The target is a Staphylococcus MBL fold metallo-hydrolase, possibly a single domain of it: MRNISIIRVLDEDTFFIDAGQNAQIQTQQFIEVLNPKLAYKNLAQVIDVYDDYSICKKLGDKRIFFGDIVNPREVE

The starting design is a 76-residue minibinder: NSPKEKEEAEERLQEEFLELVDEAIAKIDKHKSKKARERVALKIISEVYKEYGKASPFAAKYFRLFRRMLLIHLAQ

Here is the predicted structure of the unmutated complex.
């Protein structure tokens, strides 16, 4: 399974990831944003889910970039 | 190249693609018809591929994410 990445940044807090319902992403799910070296940067939360992508909101203070890696947390 | 220089180069590439995504979407959105939007997107994808598609492993990765974002945008 390929890495999930940030593919668009709409504003300081809002971004798209290239995974959606087909990758079992759920609304309100928490995700971890990592730099390309897989070091943790921020927590974020999924706000909208589509078949192949999702819209998320950053909850932390560090800047997010195109190509950053995300790691969805399990829902529990 | 030193590890620090490689990291800085990747960060610059991430910033470049963040801007390229926004610029591309803005250009696509100047057109209303599906056919015109697709033609503009494919032209942009071709131009960005020529500059970045084989420039480095990181550029190639970010180009593929860029293309995926534009295709997602066209599908909306």
């Amino acid at each position: 399974m390929r890495n999930i990445s940030i593919i668009r940044v709409l504003d300081e807090d809002t971004f798209f990831i290239d995974a959606g319902q087909n990758a079992q992403i759920q609304t309100q799910q928490f995700i971890e944003v990592l730099n390309p070296k897989l070091a943790y940067k921020n927590l974020a939360q999924v706000i909208d889910v589509y078949d192949d992508y999702s819209i998320c909101k950053k909850l932390g203070d560090k800047r997010i970039f195109f190509g950053d890696i995300v790691n969805p947390r399990e829902v529990e | 190249n030193s590890p620090k220089e490689k990291e800085e180069a990747e960060e610059r590439l991430q910033e470049e693609f963040l801007e390229l995504v926004d610029e591309a979407i803005a250009k696509i959105d100047k057109h209303k018809s599906k056919k015109a939007r697709e033609r503009v997107a494919l032209k942009i994808i071709s131009e960005v591929y020529k500059e970045y598609g084989k420039a480095s492993p990181f550029a190639a990765k970010y180009f593929r994410l860029f293309r995926r974002m534009l295709l997602i945008h066209l599908a909306q």

Binder helices 1 and 3 lie against target strands and loops that present nonpolar I7, V9, F16, F65 and F66 alongside charged R8, D18, K37, R63 and D68. All structures and outcomes here are computed rather than measured, so real binding may differ.

## Variant 1

Problem: Binder Q76, the last residue, hydrogen-bonds to target Y53. Is Q76->W predicted to bind worse than the starting design?

Solution: Yes, it is worse. Tryptophan keeps the bond and adds contact with target F16, so the contacts do not explain the decline.

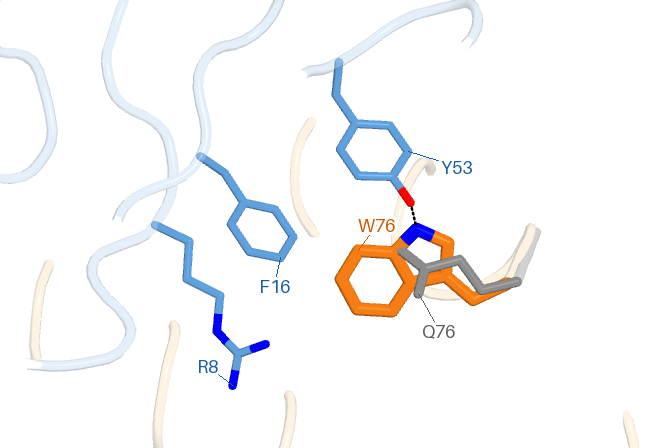
Q76->W, with the old side chain gray, the new one orange, and target R8, F16 and Y53 blue. Throughout, dashed lines are the polar contacts of just the one model drawn; the description keeps to bonds found in a majority of the models.

## Variant 2

Problem: Binder L65, in helix 3, rests against target S5, I7 and F66. Is predicted binding weaker after L65->W?

Solution: Yes, far weaker. No reliable bound arrangement emerges, perhaps because tryptophan is too large for the space leucine fills.

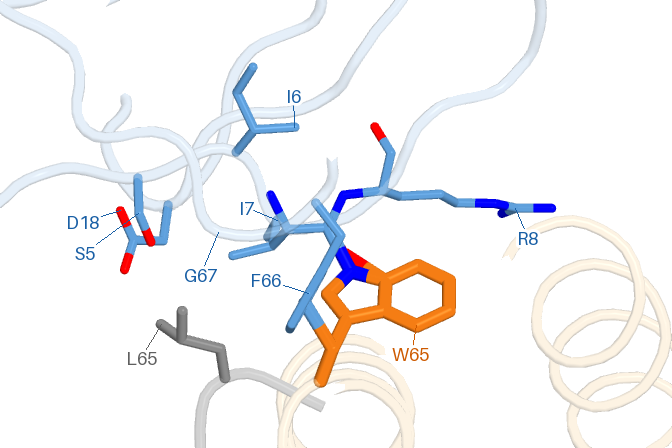
L65->W among target S5, I7 and F66.

## Variant 3

Problem: Binder M69, in helix 3, touches target I7, R8 and F16. Would dropping M69->Q from the panel mean missing a better binder?

Solution: No, predicted binding declines sharply. Glutamine still meets target I7 and R8 but loses F16, and binder D22 loses its salt bridge to target R8. A polar amide probably suits this greasy patch poorly.

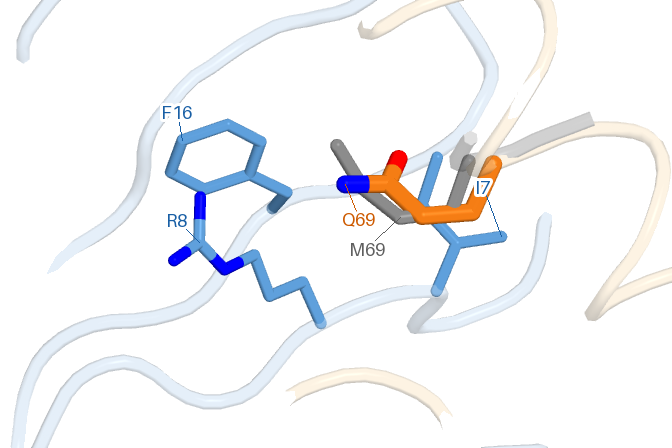
M69->Q beside target I7, R8 and F16.

## Variant 4

Problem: Binder R68, in helix 3, lies against target D18 and hydrogen-bonds to its backbone, near the like charge of target R2. Estimate whether R68->H improves, impairs or maintains binding.

Solution: It likely impairs binding greatly. The binder's placement becomes uncertain. Histidine, shorter and mostly neutral, may be unable to hold target D18.

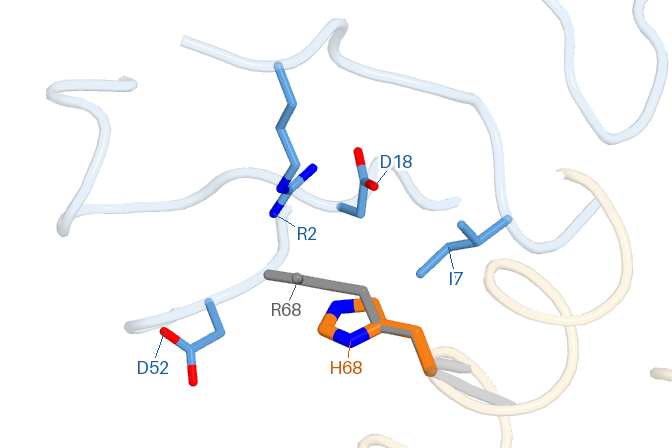
R68->H overlaid on the earlier design's pose, near target R2 and D18.

## Variant 5

Problem: Binder Q14, in helix 1, touches target F65 and hydrogen-bonds to target D68 and the F66 backbone. Would Q14->M make the binder better?

Solution: Probably not; the prediction is far worse, with no dependable docking. Methionine cannot replace the amide's hydrogen bonds, which this particular design may rely on.

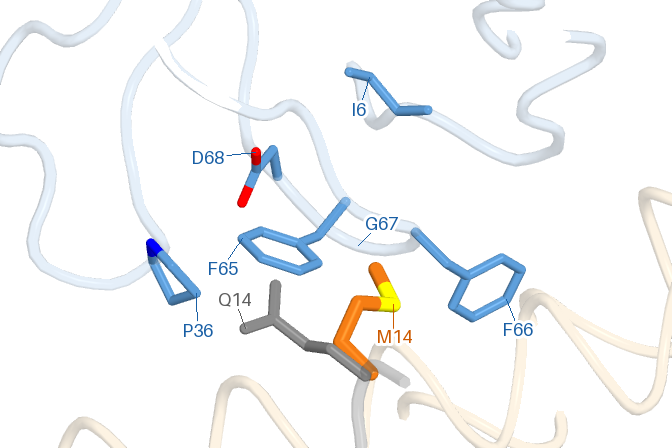
Q14->M overlaid on the earlier design's pose, near target F65, F66 and D68.

## Variant 6

Problem: Binder M69 sits against target I7, R8 and F16. Is M69->F expected to bind worse than the working design, still the starting sequence?

Solution: Yes, much worse. The binder cannot be placed with confidence. Taken with the glutamine result, this suggests the spot needs a side chain both nonpolar and flexible.

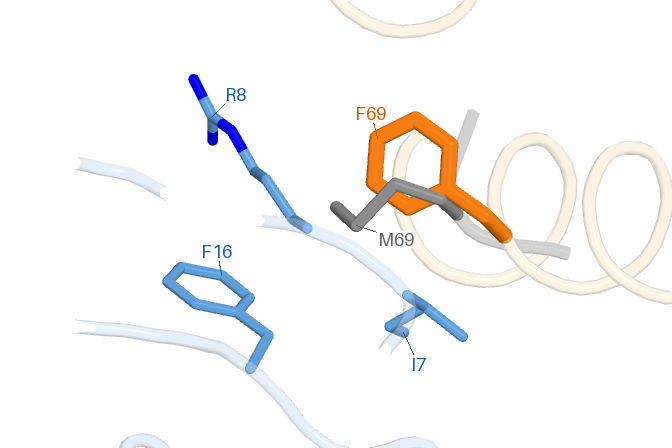
M69->F beside target I7, R8 and F16.

## Variant 7

Problem: Binder Y62, in helix 3, leans on target F66 and G67. Is modelled binding worse after Y62->L?

Solution: No, it is better, and the swap enters the working design. Leucine touches only target F66. Elsewhere, binder L18 reaches that same ring and binder E10 forms a salt bridge with target K37, though binder K6 brings a like charge close. The smaller side chain may let the helices settle more snugly.

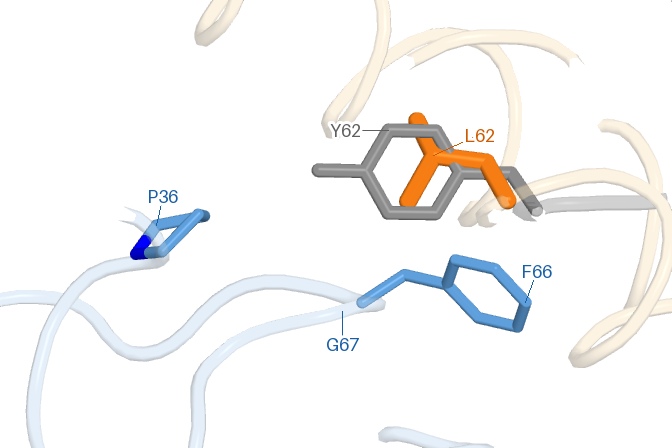
Y62->L near target P36, F66 and G67.

## Variant 8

Problem: Binder K61, in helix 3, only grazes target N3 and I69. Would skipping K61->R mean missing a better binder?

Solution: Yes, it is predicted to bind better and joins the working design. Arginine hydrogen-bonds to target S5 and the G67 backbone and lies against target I69. Its broad guanidinium group probably bridges partners that lysine cannot.

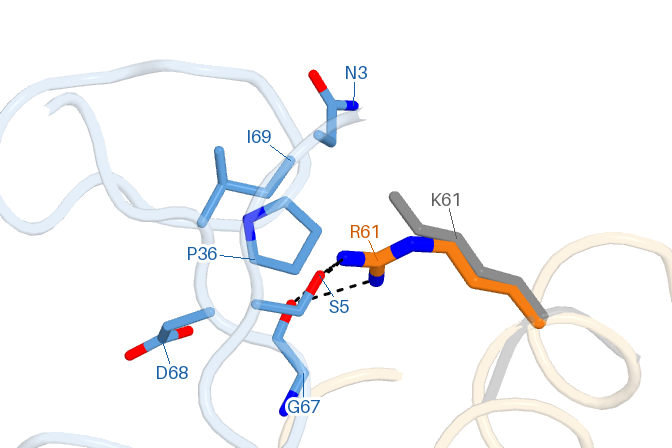
K61->R near target S5, G67 and I69.

## Variant 9

Problem: Binder E15, in helix 1, forms a salt bridge with target R63 and touches target F65. Does E15->D improve, impair or maintain predicted binding?

Solution: It likely maintains it, and E15 stays. Aspartate preserves both interactions, presumably because it is a similar acid, although binder L18 loses touch with target F66.

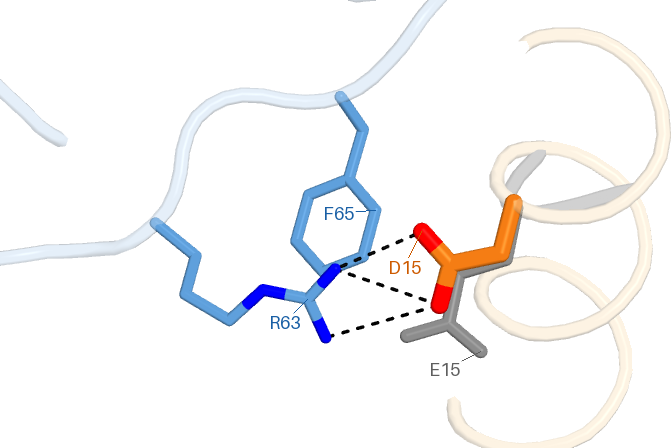
E15->D beside target R63 and F65.

## Variant 10

Problem: Binder I25, in helix 1, rests on target R8. Would I25->V make the binder better?

Solution: Probably not; the prediction looks unchanged, and I25 stays. Valine still meets target R8, so isoleucine's extra carbon seems dispensable.

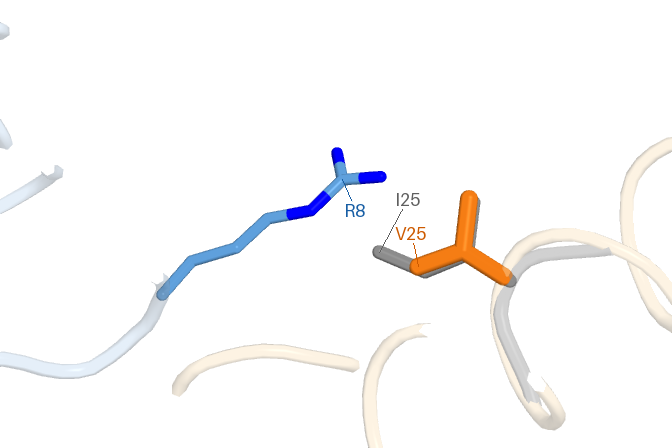
I25->V beside target R8.

## Variant 11

Problem: Binder E15 pairs with target R63 and contacts target F65. Is E15->T predicted to bind worse than the working design?

Solution: No, it is about equivalent, and is not adopted. Threonine scarcely reaches either partner, suggesting that the salt bridge contributes little.

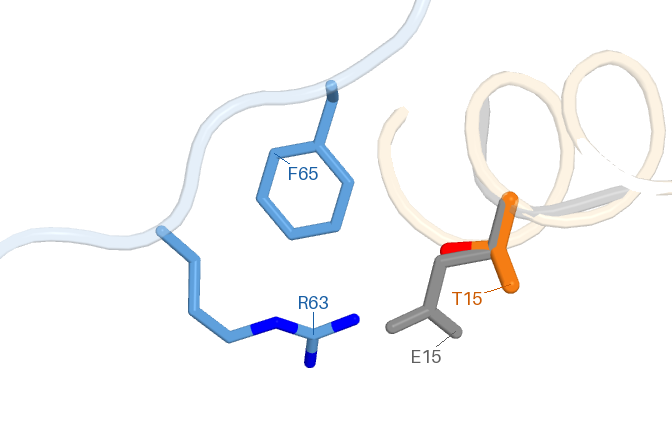
E15->T beside target R63 and F65.

## Variant 12

Problem: Binder Q14 now touches target P36 and F65, while hydrogen-bonding to target D68 and the F66 backbone. Is computed binding worse after Q14->Y?

Solution: Yes, far worse. Tyrosine still touches target P36 and F65 but makes neither bond. Binder K6 and E10 also part from target K37, and binder F58 from target P36. The bulky ring may push this end of the interface apart.

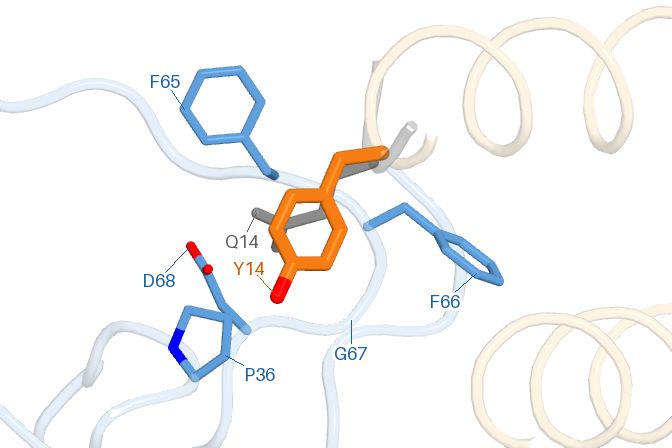
Q14->Y among target P36, F65, F66 and D68.

## Variant 13

Problem: Binder L18, in helix 1, contacts target V9, F65 and F66. Would leaving out L18->S mean missing a better binder?

Solution: Yes, predicted binding improves, and the working design takes the swap. Serine only brushes target V9 and F66, so the contacts do not explain the gain. Relief of crowding is one possibility.

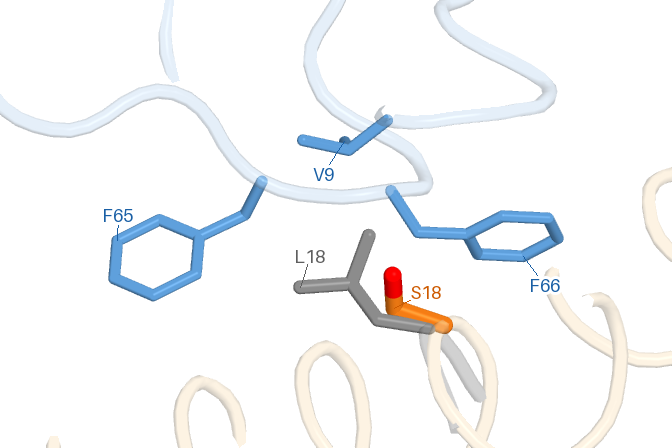
L18->S near target V9, F65 and F66.

## Variant 14

Problem: Binder Q76 still hydrogen-bonds to target Y53. Estimate whether Q76->D improves, impairs or maintains binding.

Solution: Binding is expected to hold steady, and Q76 stays. Aspartate hardly contacts target Y53, which implies that this terminal bond matters little.

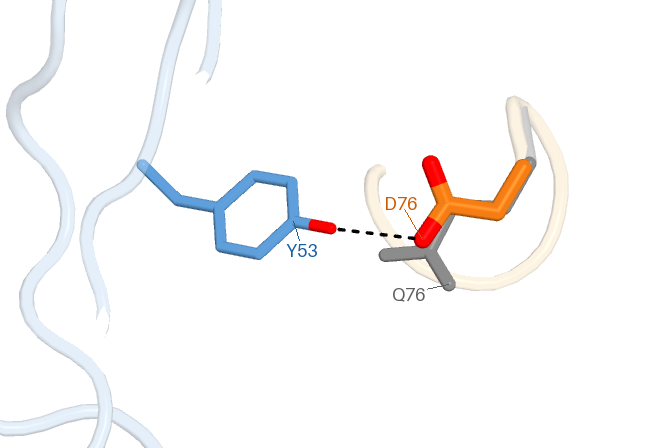
Q76->D beside target Y53.

## Variant 15

Problem: Binder E11, in helix 1, lies against target F65. Would E11->R make the binder better?

Solution: Probably not; modelled binding is about the same, and E11 stays. Arginine also touches target F65, probably through its carbon stem. Binder E10 loses its salt bridge to target K37 and binder F58 leaves target P36, at no evident cost.

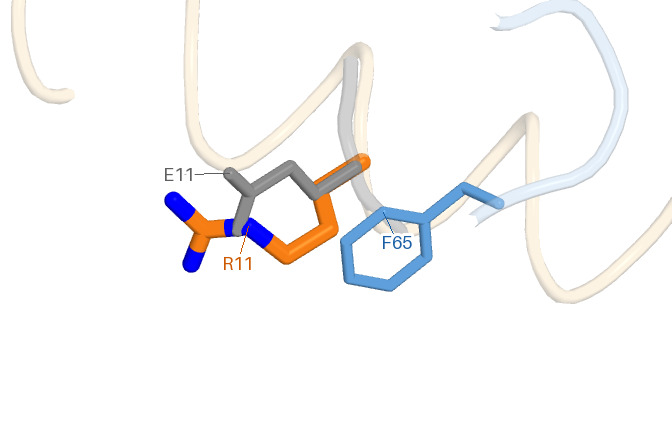
E11->R beside target F65.

## Variant 16

Problem: Binder E15 retains its salt bridge to target R63 and its contact with target F65. Is E15->Y predicted to bind worse than the working design?

Solution: No, it is roughly equal, and is not carried forward. Tyrosine just skims target R63 and leaves F65, again suggesting that this position bears little load.

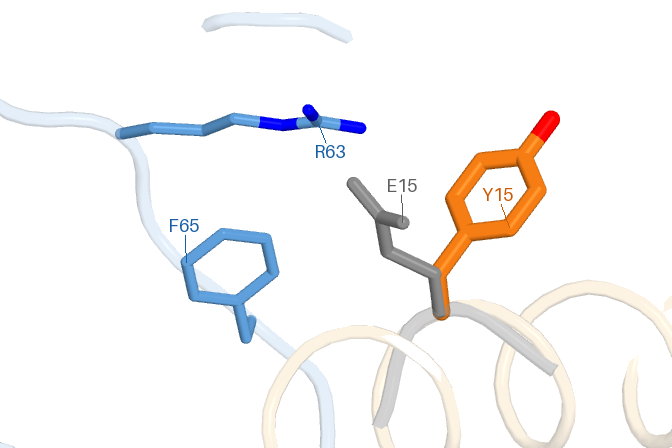
E15->Y beside target R63 and F65.

## Variant 17

Problem: Binder Q14 now contacts target P36, F65 and F66, and keeps its hydrogen bonds to target D68 and the F66 backbone. Is the current working design a worse binder after Q14->M?

Solution: No, it is predicted to bind about the same, and Q14 stays. Methionine loses the bonds but still fits against target P36, F65 and F66. The same swap was very damaging in variant 5, so the swaps adopted since may together have made those bonds less necessary.

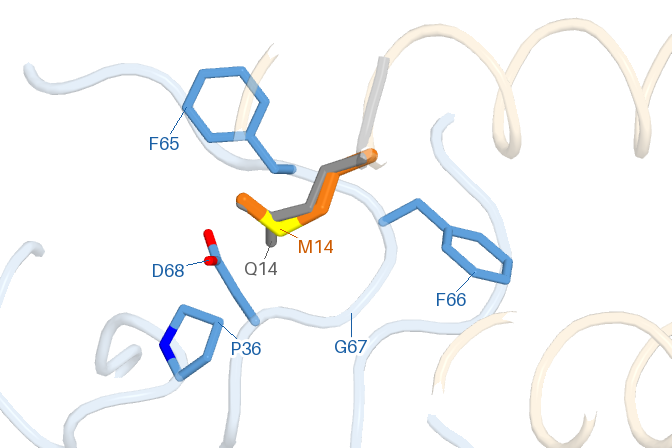
Q14->M among target P36, F65, F66 and D68.

## What the target wants

The best design carries K61->R + Y62->L + L18->S and is predicted to bind far better than the start, with a confidently modelled interface: NSPKEKEEAEERLQEEFSELVDEAIAKIDKHKSKKARERVALKIISEVYKEYGKASPFAARLFRLFRRMLLIHLAQ

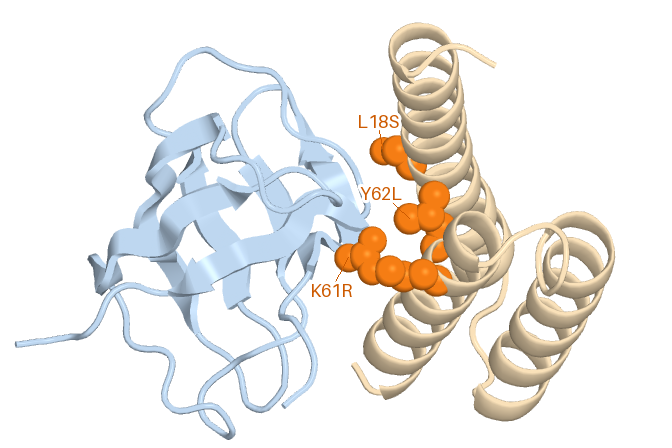
The final complex, with the target pale blue, the binder pale orange and the side chains that differ from the start as orange spheres.

On binder helix 3, the predictions favor moderately sized nonpolar side chains, L62, L65 and M69, over the patch formed by target I7, F16 and F66. They favor arginine on either side, with binder R61 bonding to target S5 and the G67 backbone, and binder R68 forming a salt bridge with target D18.

On binder helix 1, they favor small serine over leucine at 18, and glutamine at 14, where methionine is tolerated only in the improved design. Binder positions 11, 15 and 25 accept the swaps tried without gain. Binder F17, V21 and D22 contact target F66 or R8, but their importance is untested.

The predictions argue against large rings at binder positions 14, 62, 65 and 69, tryptophan at 76, glutamine at 69 and histidine at 68.